Reshaping an antibody interface against a Labrys DUF3253 protein

The target is a DUF3253 domain-containing protein from Labrys. The site spans a helix end, neighbouring strands and loops, and the C-terminal tail.

Target sequence: MVDKDILEQTALRLITALPVGKTLAPADIAQEIAGKASDQWGPLMQPLRRVAVRLAKEGRLVIYRKGQPADPDDFKGVYRLGPVRMD

Starting antibody Fv: VH: EVQLVESGGDLVKPGGSLKLSCAASGFTVSDFWMSWVRQTPDKRLEWVATIDLDGGNTYYPDTVKGRFTISRDNAKNTLYLQMSSLKSEDTAMYYCTRGGDPKTSSTFFMEYWGQGTSVTVSS VL: NIMMTQSPSSLAVSAGEKVTMNCKSSQSDSYGGGSTKFLAWYQQKPGQSPKLLIYWVKKRASGVPDRFTGSGSGTDFTLTISSVQTEDLAVYYCHQAFVGSPWTFGGGTKLEIK

All structures here are computer models, and the effects on binding are predicted from their interfaces, not measured. Numbering is sequential along each chain. Each design is built on and compared with the template, the best design so far.

What follows from heavy-chain F108R with light-chain G100A and P102Q? The phenylalanine rests on target G59 and V84, the glycine shares a backbone hydrogen bond with target R85, and the proline grazes target M86.

Prediction: Predicted affinity decreases sharply, and no reliable binding pose emerges. Arginine's charge probably suits the nonpolar patch poorly.

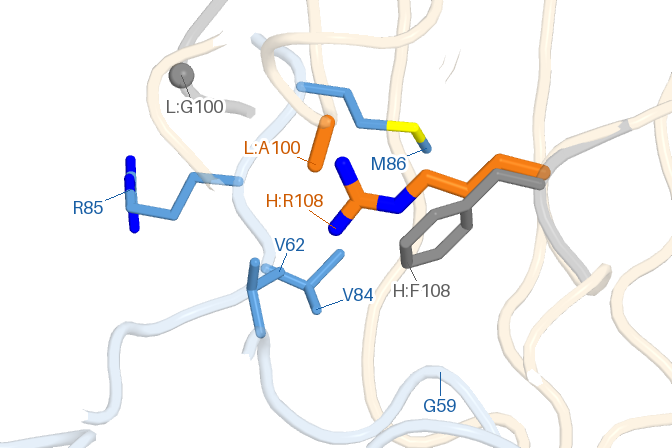
Heavy-chain F108R and light-chain G100A are overlaid on the template pose near target G59, V84 and R85, with old side chains gray, new ones orange and the target blue. Throughout, dashed lines are the polar contacts of just the one model drawn; some don't hold up in repeat predictions, and the text doesn't count them.

How do heavy-chain F32Y and D52N fare with light-chain W103E? Only the tryptophan has a steady contact, with target M86.

Prediction: There is a large decrease in predicted affinity. The pose is uncertain, perhaps because glutamate makes a poor partner for the greasy methionine.

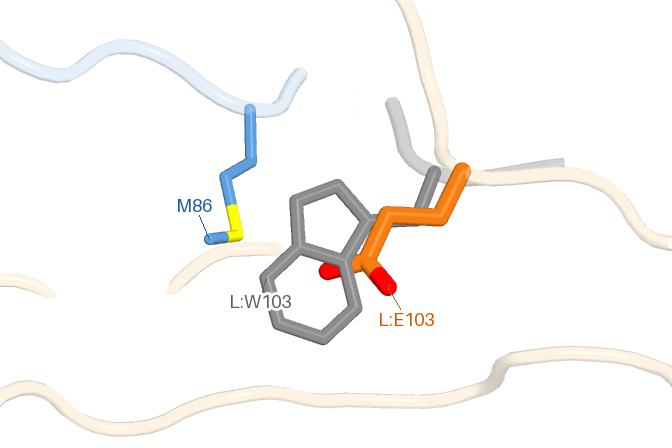
Light-chain W103E is shown with target M86.

What about heavy-chain S105N and F108N with light-chain G100S? The original serine hydrogen-bonds to target D71 and D73, the phenylalanine covers target G59 and V84, and the glycine bonds to target R85.

Prediction: Predicted affinity decreases greatly, with no settled pose. Polar asparagine may be unable to supply the ring's hydrophobic packing.

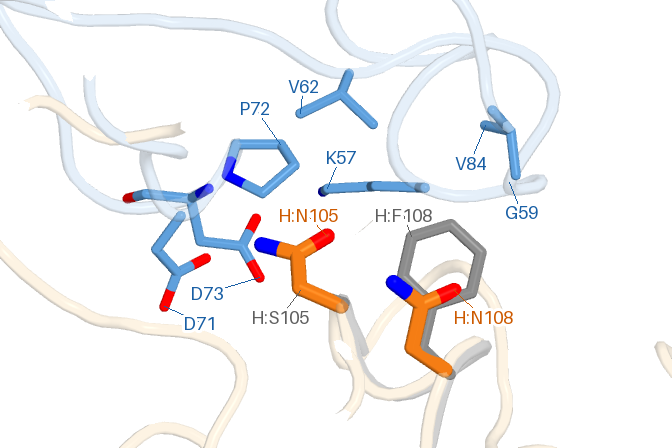
Heavy-chain S105N and F108N are overlaid on the template pose near target G59, D71, D73 and V84.

What do heavy-chain Y59F and light-chain Y31M and W56Y do? Respectively, the old rings meet target M86 and D87; G21, K22, Y64 and P83; and P69 through D71.

Prediction: This design decreases predicted affinity and cannot be placed reliably. Reduced aromatic surface on the light chain may contribute.

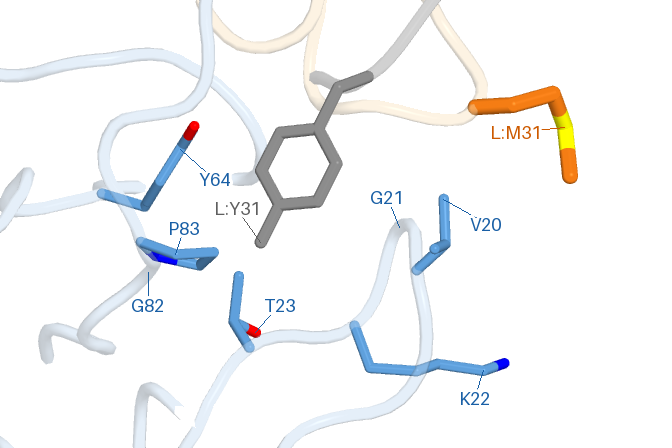
Light-chain Y31M is overlaid on the template pose near target G21, K22, Y64 and P83.

What if heavy-chain Y59F accompanies light-chain G100A? The tyrosine lies against target M86 and D87, and the glycine bonds to target R85.

Prediction: Predicted affinity is essentially unchanged, so the template stays. Phenylalanine keeps the packing, while alanine only brushes target R85. A new backbone bond from light-chain V99 to target M86 may offset lost bonds.

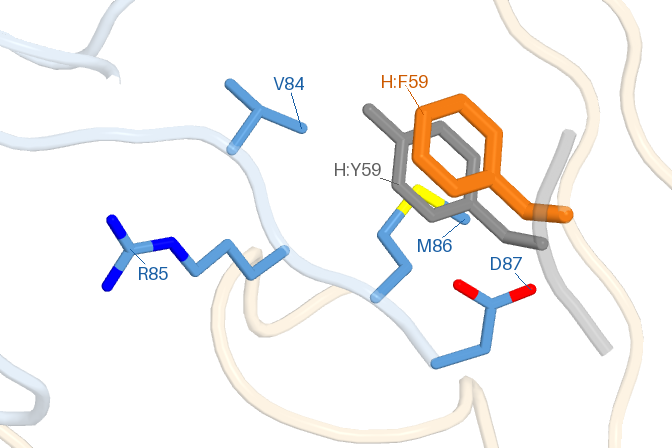
Heavy-chain Y59F appears beside target M86 and D87.

How does heavy-chain S105Y combine with light-chain F38L? The serine bonds to target D71 and D73, and the phenylalanine touches target V62 and P69.

Prediction: A steep decrease in predicted affinity follows, without a dependable pose. Tyrosine may be too bulky for the serine's niche.

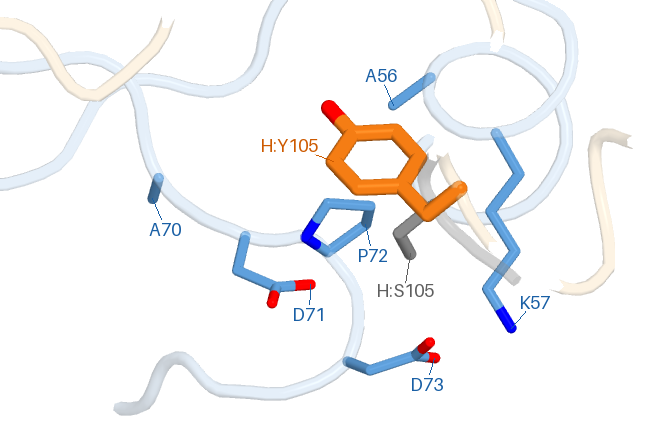
Heavy-chain S105Y is shown with target D71 and D73.

What comes of heavy-chain Y59K and S105K? The tyrosine contacts target M86 and D87, and the serine target D71 and D73.

Prediction: Predicted affinity decreases sharply, and the pose is unresolved. Nearby acids apparently do not make lysine a substitute for a ring or a compact hydroxyl.

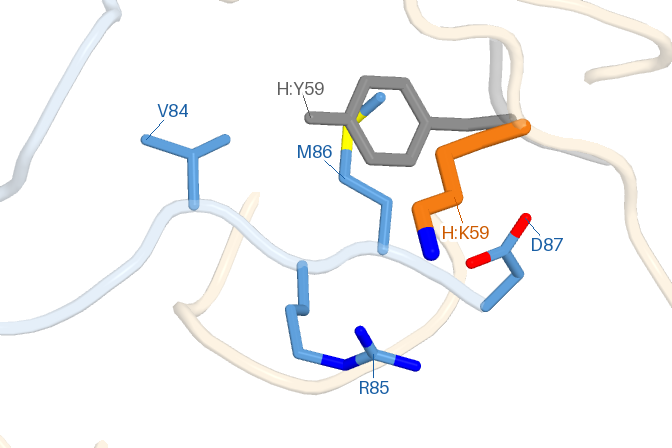
Heavy-chain Y59K is overlaid on the template pose near target M86 and D87.

How do heavy-chain Y59W and P102L fare with light-chain F98Y? The original tyrosine covers target M86 and D87, the proline meets target E58, and the phenylalanine skims target R85.

Prediction: Predicted affinity decreases. All three positions keep their partners and light-chain S35 gains a bond to target Q68, so the contacts leave this unexplained.

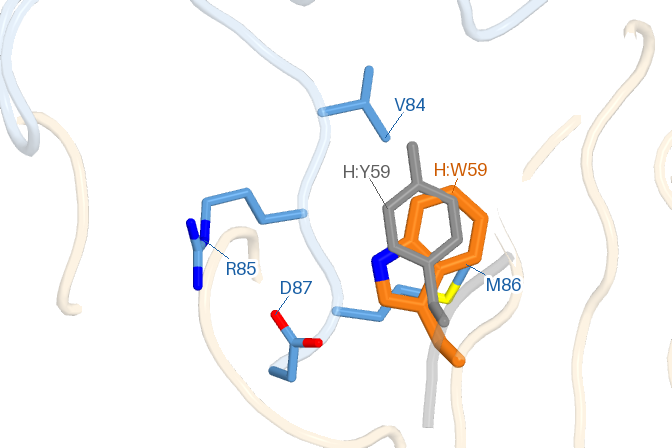
Heavy-chain Y59W appears beside target M86 and D87.

What about heavy-chain Y59E with light-chain K59L and G100D? The tyrosine meets target M86 and D87, the lysine forms a salt bridge with target D71, and the glycine bonds to target R85.

Prediction: The decrease in predicted affinity is large, with no trustworthy pose. Likely causes include removing the bridge and adding acids near target D87.

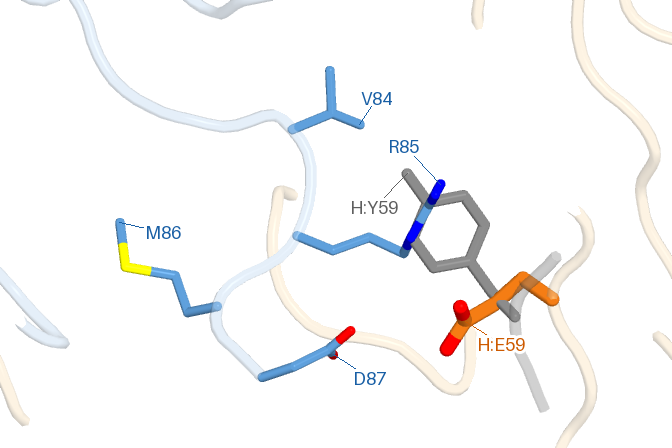
Heavy-chain Y59E is shown with target M86 and D87.

What follows from heavy-chain S105Q with light-chain V99Y and G100L? The serine bonds to target D71 and D73, the valine touches target V62, and the glycine bonds to target R85.

Prediction: Predicted affinity decreases greatly, and the pose is uncertain. Three larger side chains may crowd the interface.

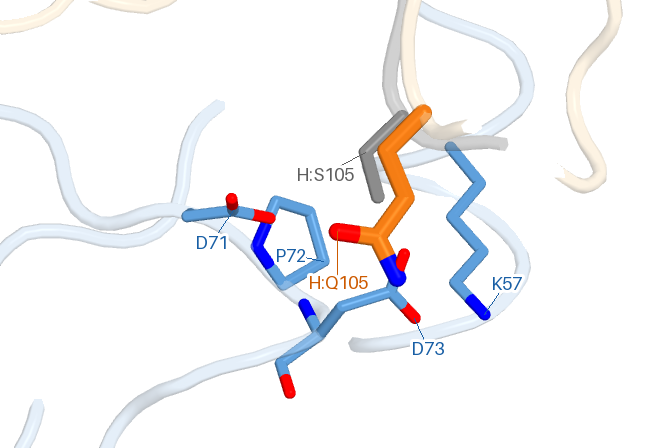
Heavy-chain S105Q is overlaid on the template pose near target D71 and D73.

What do light-chain G100M, S101G and W103P do? The original glycine bonds to target R85, the serine grazes target R85 and M86, and the tryptophan rests on that methionine.

Prediction: Predicted affinity increases, and this design becomes the template. The backbone bond to target R85 moves to light-chain G101, proline keeps the contact with target M86, and the new methionine brushes target Y64 and R85. Light-chain residues 29 to 31 gain contacts along target G67 to P69. Relocating the flexible glycine may help the loops settle.

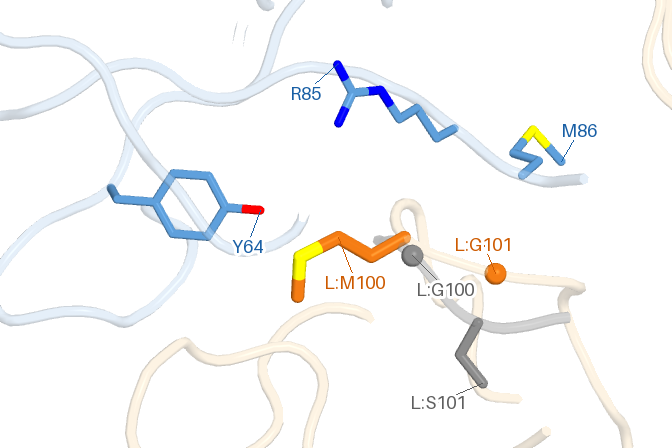
Light-chain G100M and S101G are shown with target Y64, R85 and M86.

What if heavy-chain T104H and S105R accompany light-chain K37H? The threonine skims target D73, the serine engages target D71 through D73, and the lysine lies along target Q68 and P69.

Prediction: Predicted affinity decreases steeply, with no dependable pose. Arginine may be too long here despite its complementary charge.

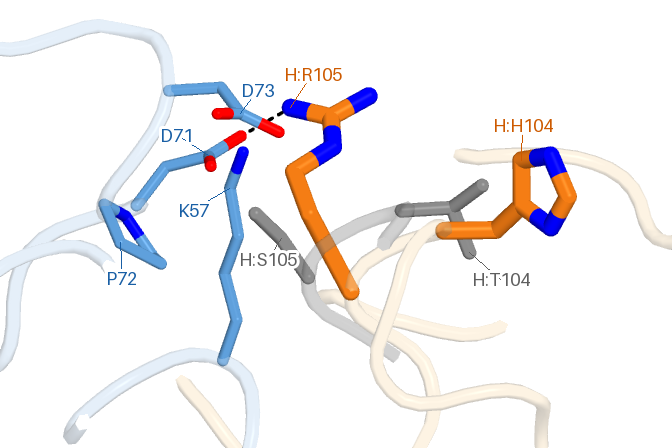
Heavy-chain S105R and T104H appear beside target D71, P72 and D73.

What comes of heavy-chain F108L and E111A? The phenylalanine covers target G59 and V84, while the glutamate has no lasting target contact.

Prediction: An increase in predicted affinity carries both replacements into the template. Leucine retains the packing, and alanine has no steady partner. Heavy-chain W33 shifts its hydrogen bond from the backbone of target E58 to G59 and gains contact with target V84. A smaller hydrophobic residue may let its neighbours fit better.

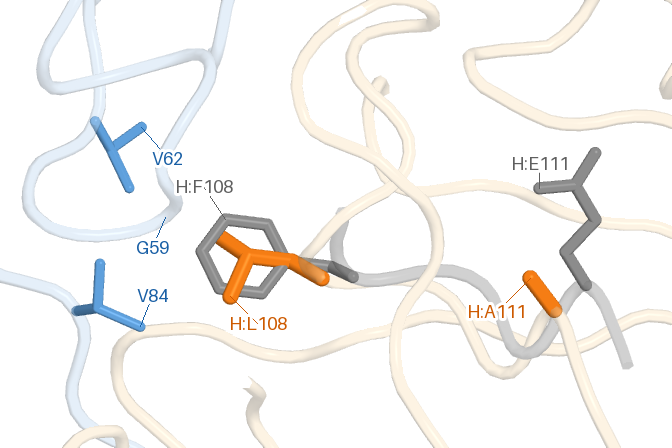
Heavy-chain F108L and E111A are shown with target G59, V62 and V84.

How does heavy-chain D52N combine with light-chain Y31D and T36N? The original aspartate lacks a steady contact, the tyrosine now meets target T23 and G67, and the threonine bonds to target Q68.

Prediction: This design increases predicted affinity and becomes the template. Of the new residues, only light-chain N36 holds contacts, with target Q68 and P69. The gain may come from new hydrogen bonds elsewhere: heavy-chain Y59 to the backbone of target V84, and light-chain Q27 and K37 to target Q68 and P69, respectively.

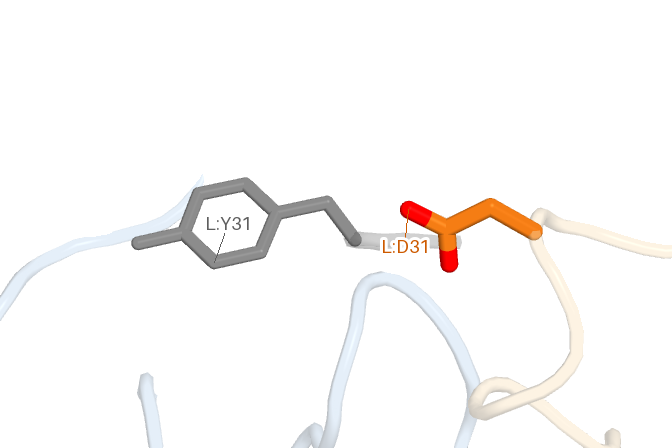
Light-chain Y31D is shown with the earlier antibody overlaid on the new pose and no target residue close enough to draw.

What about heavy-chain Y59M and P102Q with light-chain K58R? The tyrosine spans target V84 through D87, the proline touches target E58, and the lysine forms a salt bridge with target D74.

Prediction: Predicted affinity decreases greatly. The pose shifts, methionine reaches only target M86, and glutamine meets target K57 and E58. Losing the tyrosine's hydrogen bond and the salt bridge probably contributes.

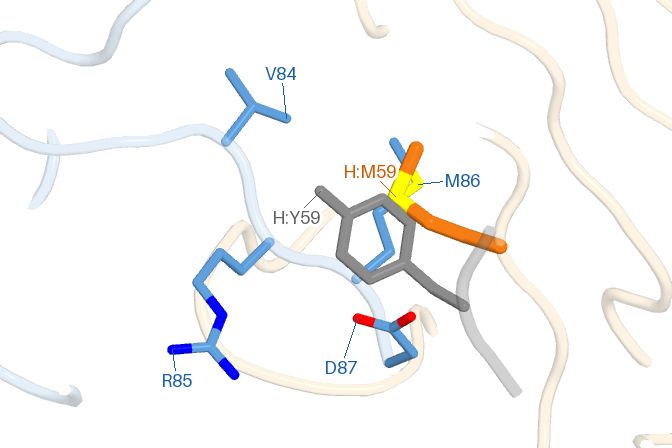
Heavy-chain Y59M appears beside target V84 through D87.

What follows from heavy-chain W33H with light-chain K58N and G101R? The tryptophan engages target G59, V84 and M86, the lysine pairs with target D74, and the glycine now shares a backbone bond with target D87.

Prediction: There is a large decrease in predicted affinity. The antibody moves and none of the new residues holds a contact, suggesting that several anchors are lost together.

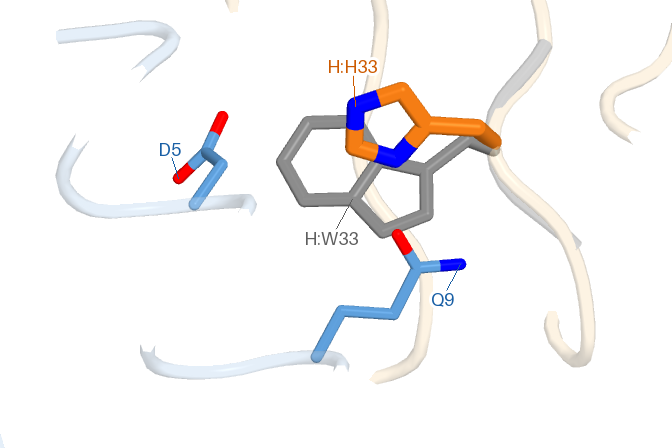
Heavy-chain W33H is shown near target D5 and Q9, with the template overlaid on the new pose.

How do heavy-chain W33V and P102Q fare with light-chain F38R? The tryptophan meets target G59, V84 and M86, the proline target E58, and the phenylalanine target P69.

Prediction: Predicted affinity decreases sharply. Glutamine moves to target K57 and arginine still touches target P69, but valine loses contact. It is probably too short, and its side chain cannot hydrogen-bond.

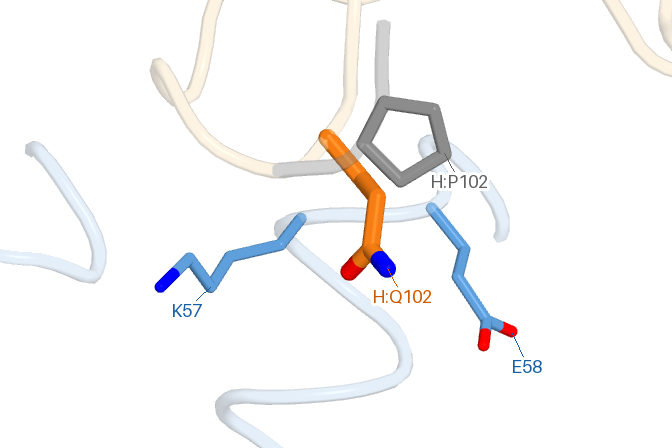
Heavy-chain P102Q appears beside target K57 and E58.

What do heavy-chain L53H and light-chain N36L and W56M do? Respectively, the old residues rest on target R60; Q68 and P69; and A70 through P72.

Prediction: A steep decrease in predicted affinity results. Histidine keeps target R60, but the new leucine disengages and methionine touches only target D71. Thinner packing along this stretch is a plausible cause.

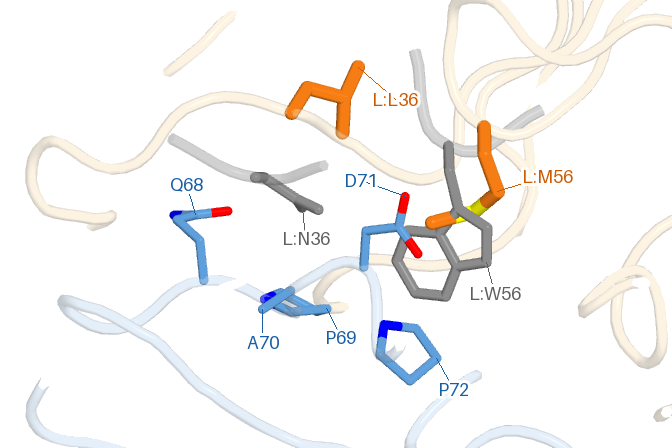
Light-chain W56M and N36L are shown with target Q68 through P72.

The best design overall carries heavy-chain D52N, F108L and E111A with light-chain Y31D, T36N, G100M, S101G and W103P. Its predicted affinity is far above that of the starting antibody, and its interface is modelled with confidence.

Final antibody Fv: VH: EVQLVESGGDLVKPGGSLKLSCAASGFTVSDFWMSWVRQTPDKRLEWVATINLDGGNTYYPDTVKGRFTISRDNAKNTLYLQMSSLKSEDTAMYYCTRGGDPKTSSTLFMAYWGQGTSVTVSS VL: NIMMTQSPSSLAVSAGEKVTMNCKSSQSDSDGGGSNKFLAWYQQKPGQSPKLLIYWVKKRASGVPDRFTGSGSGTDFTLTISSVQTEDLAVYYCHQAFVMGPPTFGGGTKLEIK

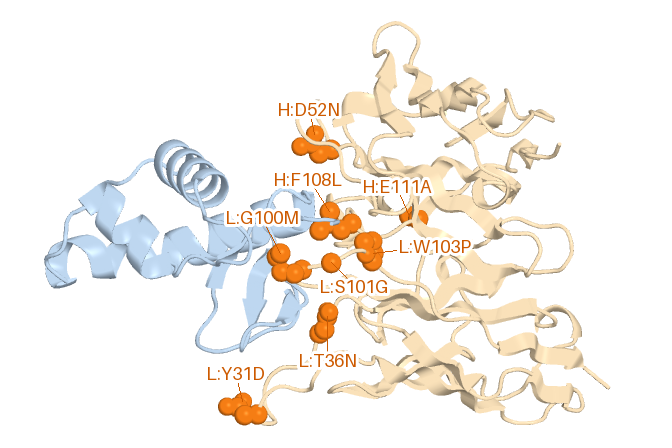
The final complex shows the target in pale blue and the antibody in pale orange, with replaced side chains as orange spheres.

Because the replacements come in groups, lessons about single positions are inferences. Around target G59, V84 and M86, the predictions favor hydrophobic cover: tryptophan at heavy-chain 33, tyrosine at heavy-chain 59 (phenylalanine seems tolerated), leucine at heavy-chain 108 and proline at light-chain 103. Glycine at light-chain 101 adds a backbone bond to the target's tail. Along target Q68 to P72 they favor light-chain N36 and the rings of light-chain F38 and W56. For acidic target D71, D73 and D74, they favor light-chain K58 and K59 and the small hydroxyl of heavy-chain S105. They disfavor larger residues at heavy-chain 105, charged or polar replacements in the hydrophobic cover, shrinking heavy-chain W33 or light-chain W56, and giving up the salt bridges.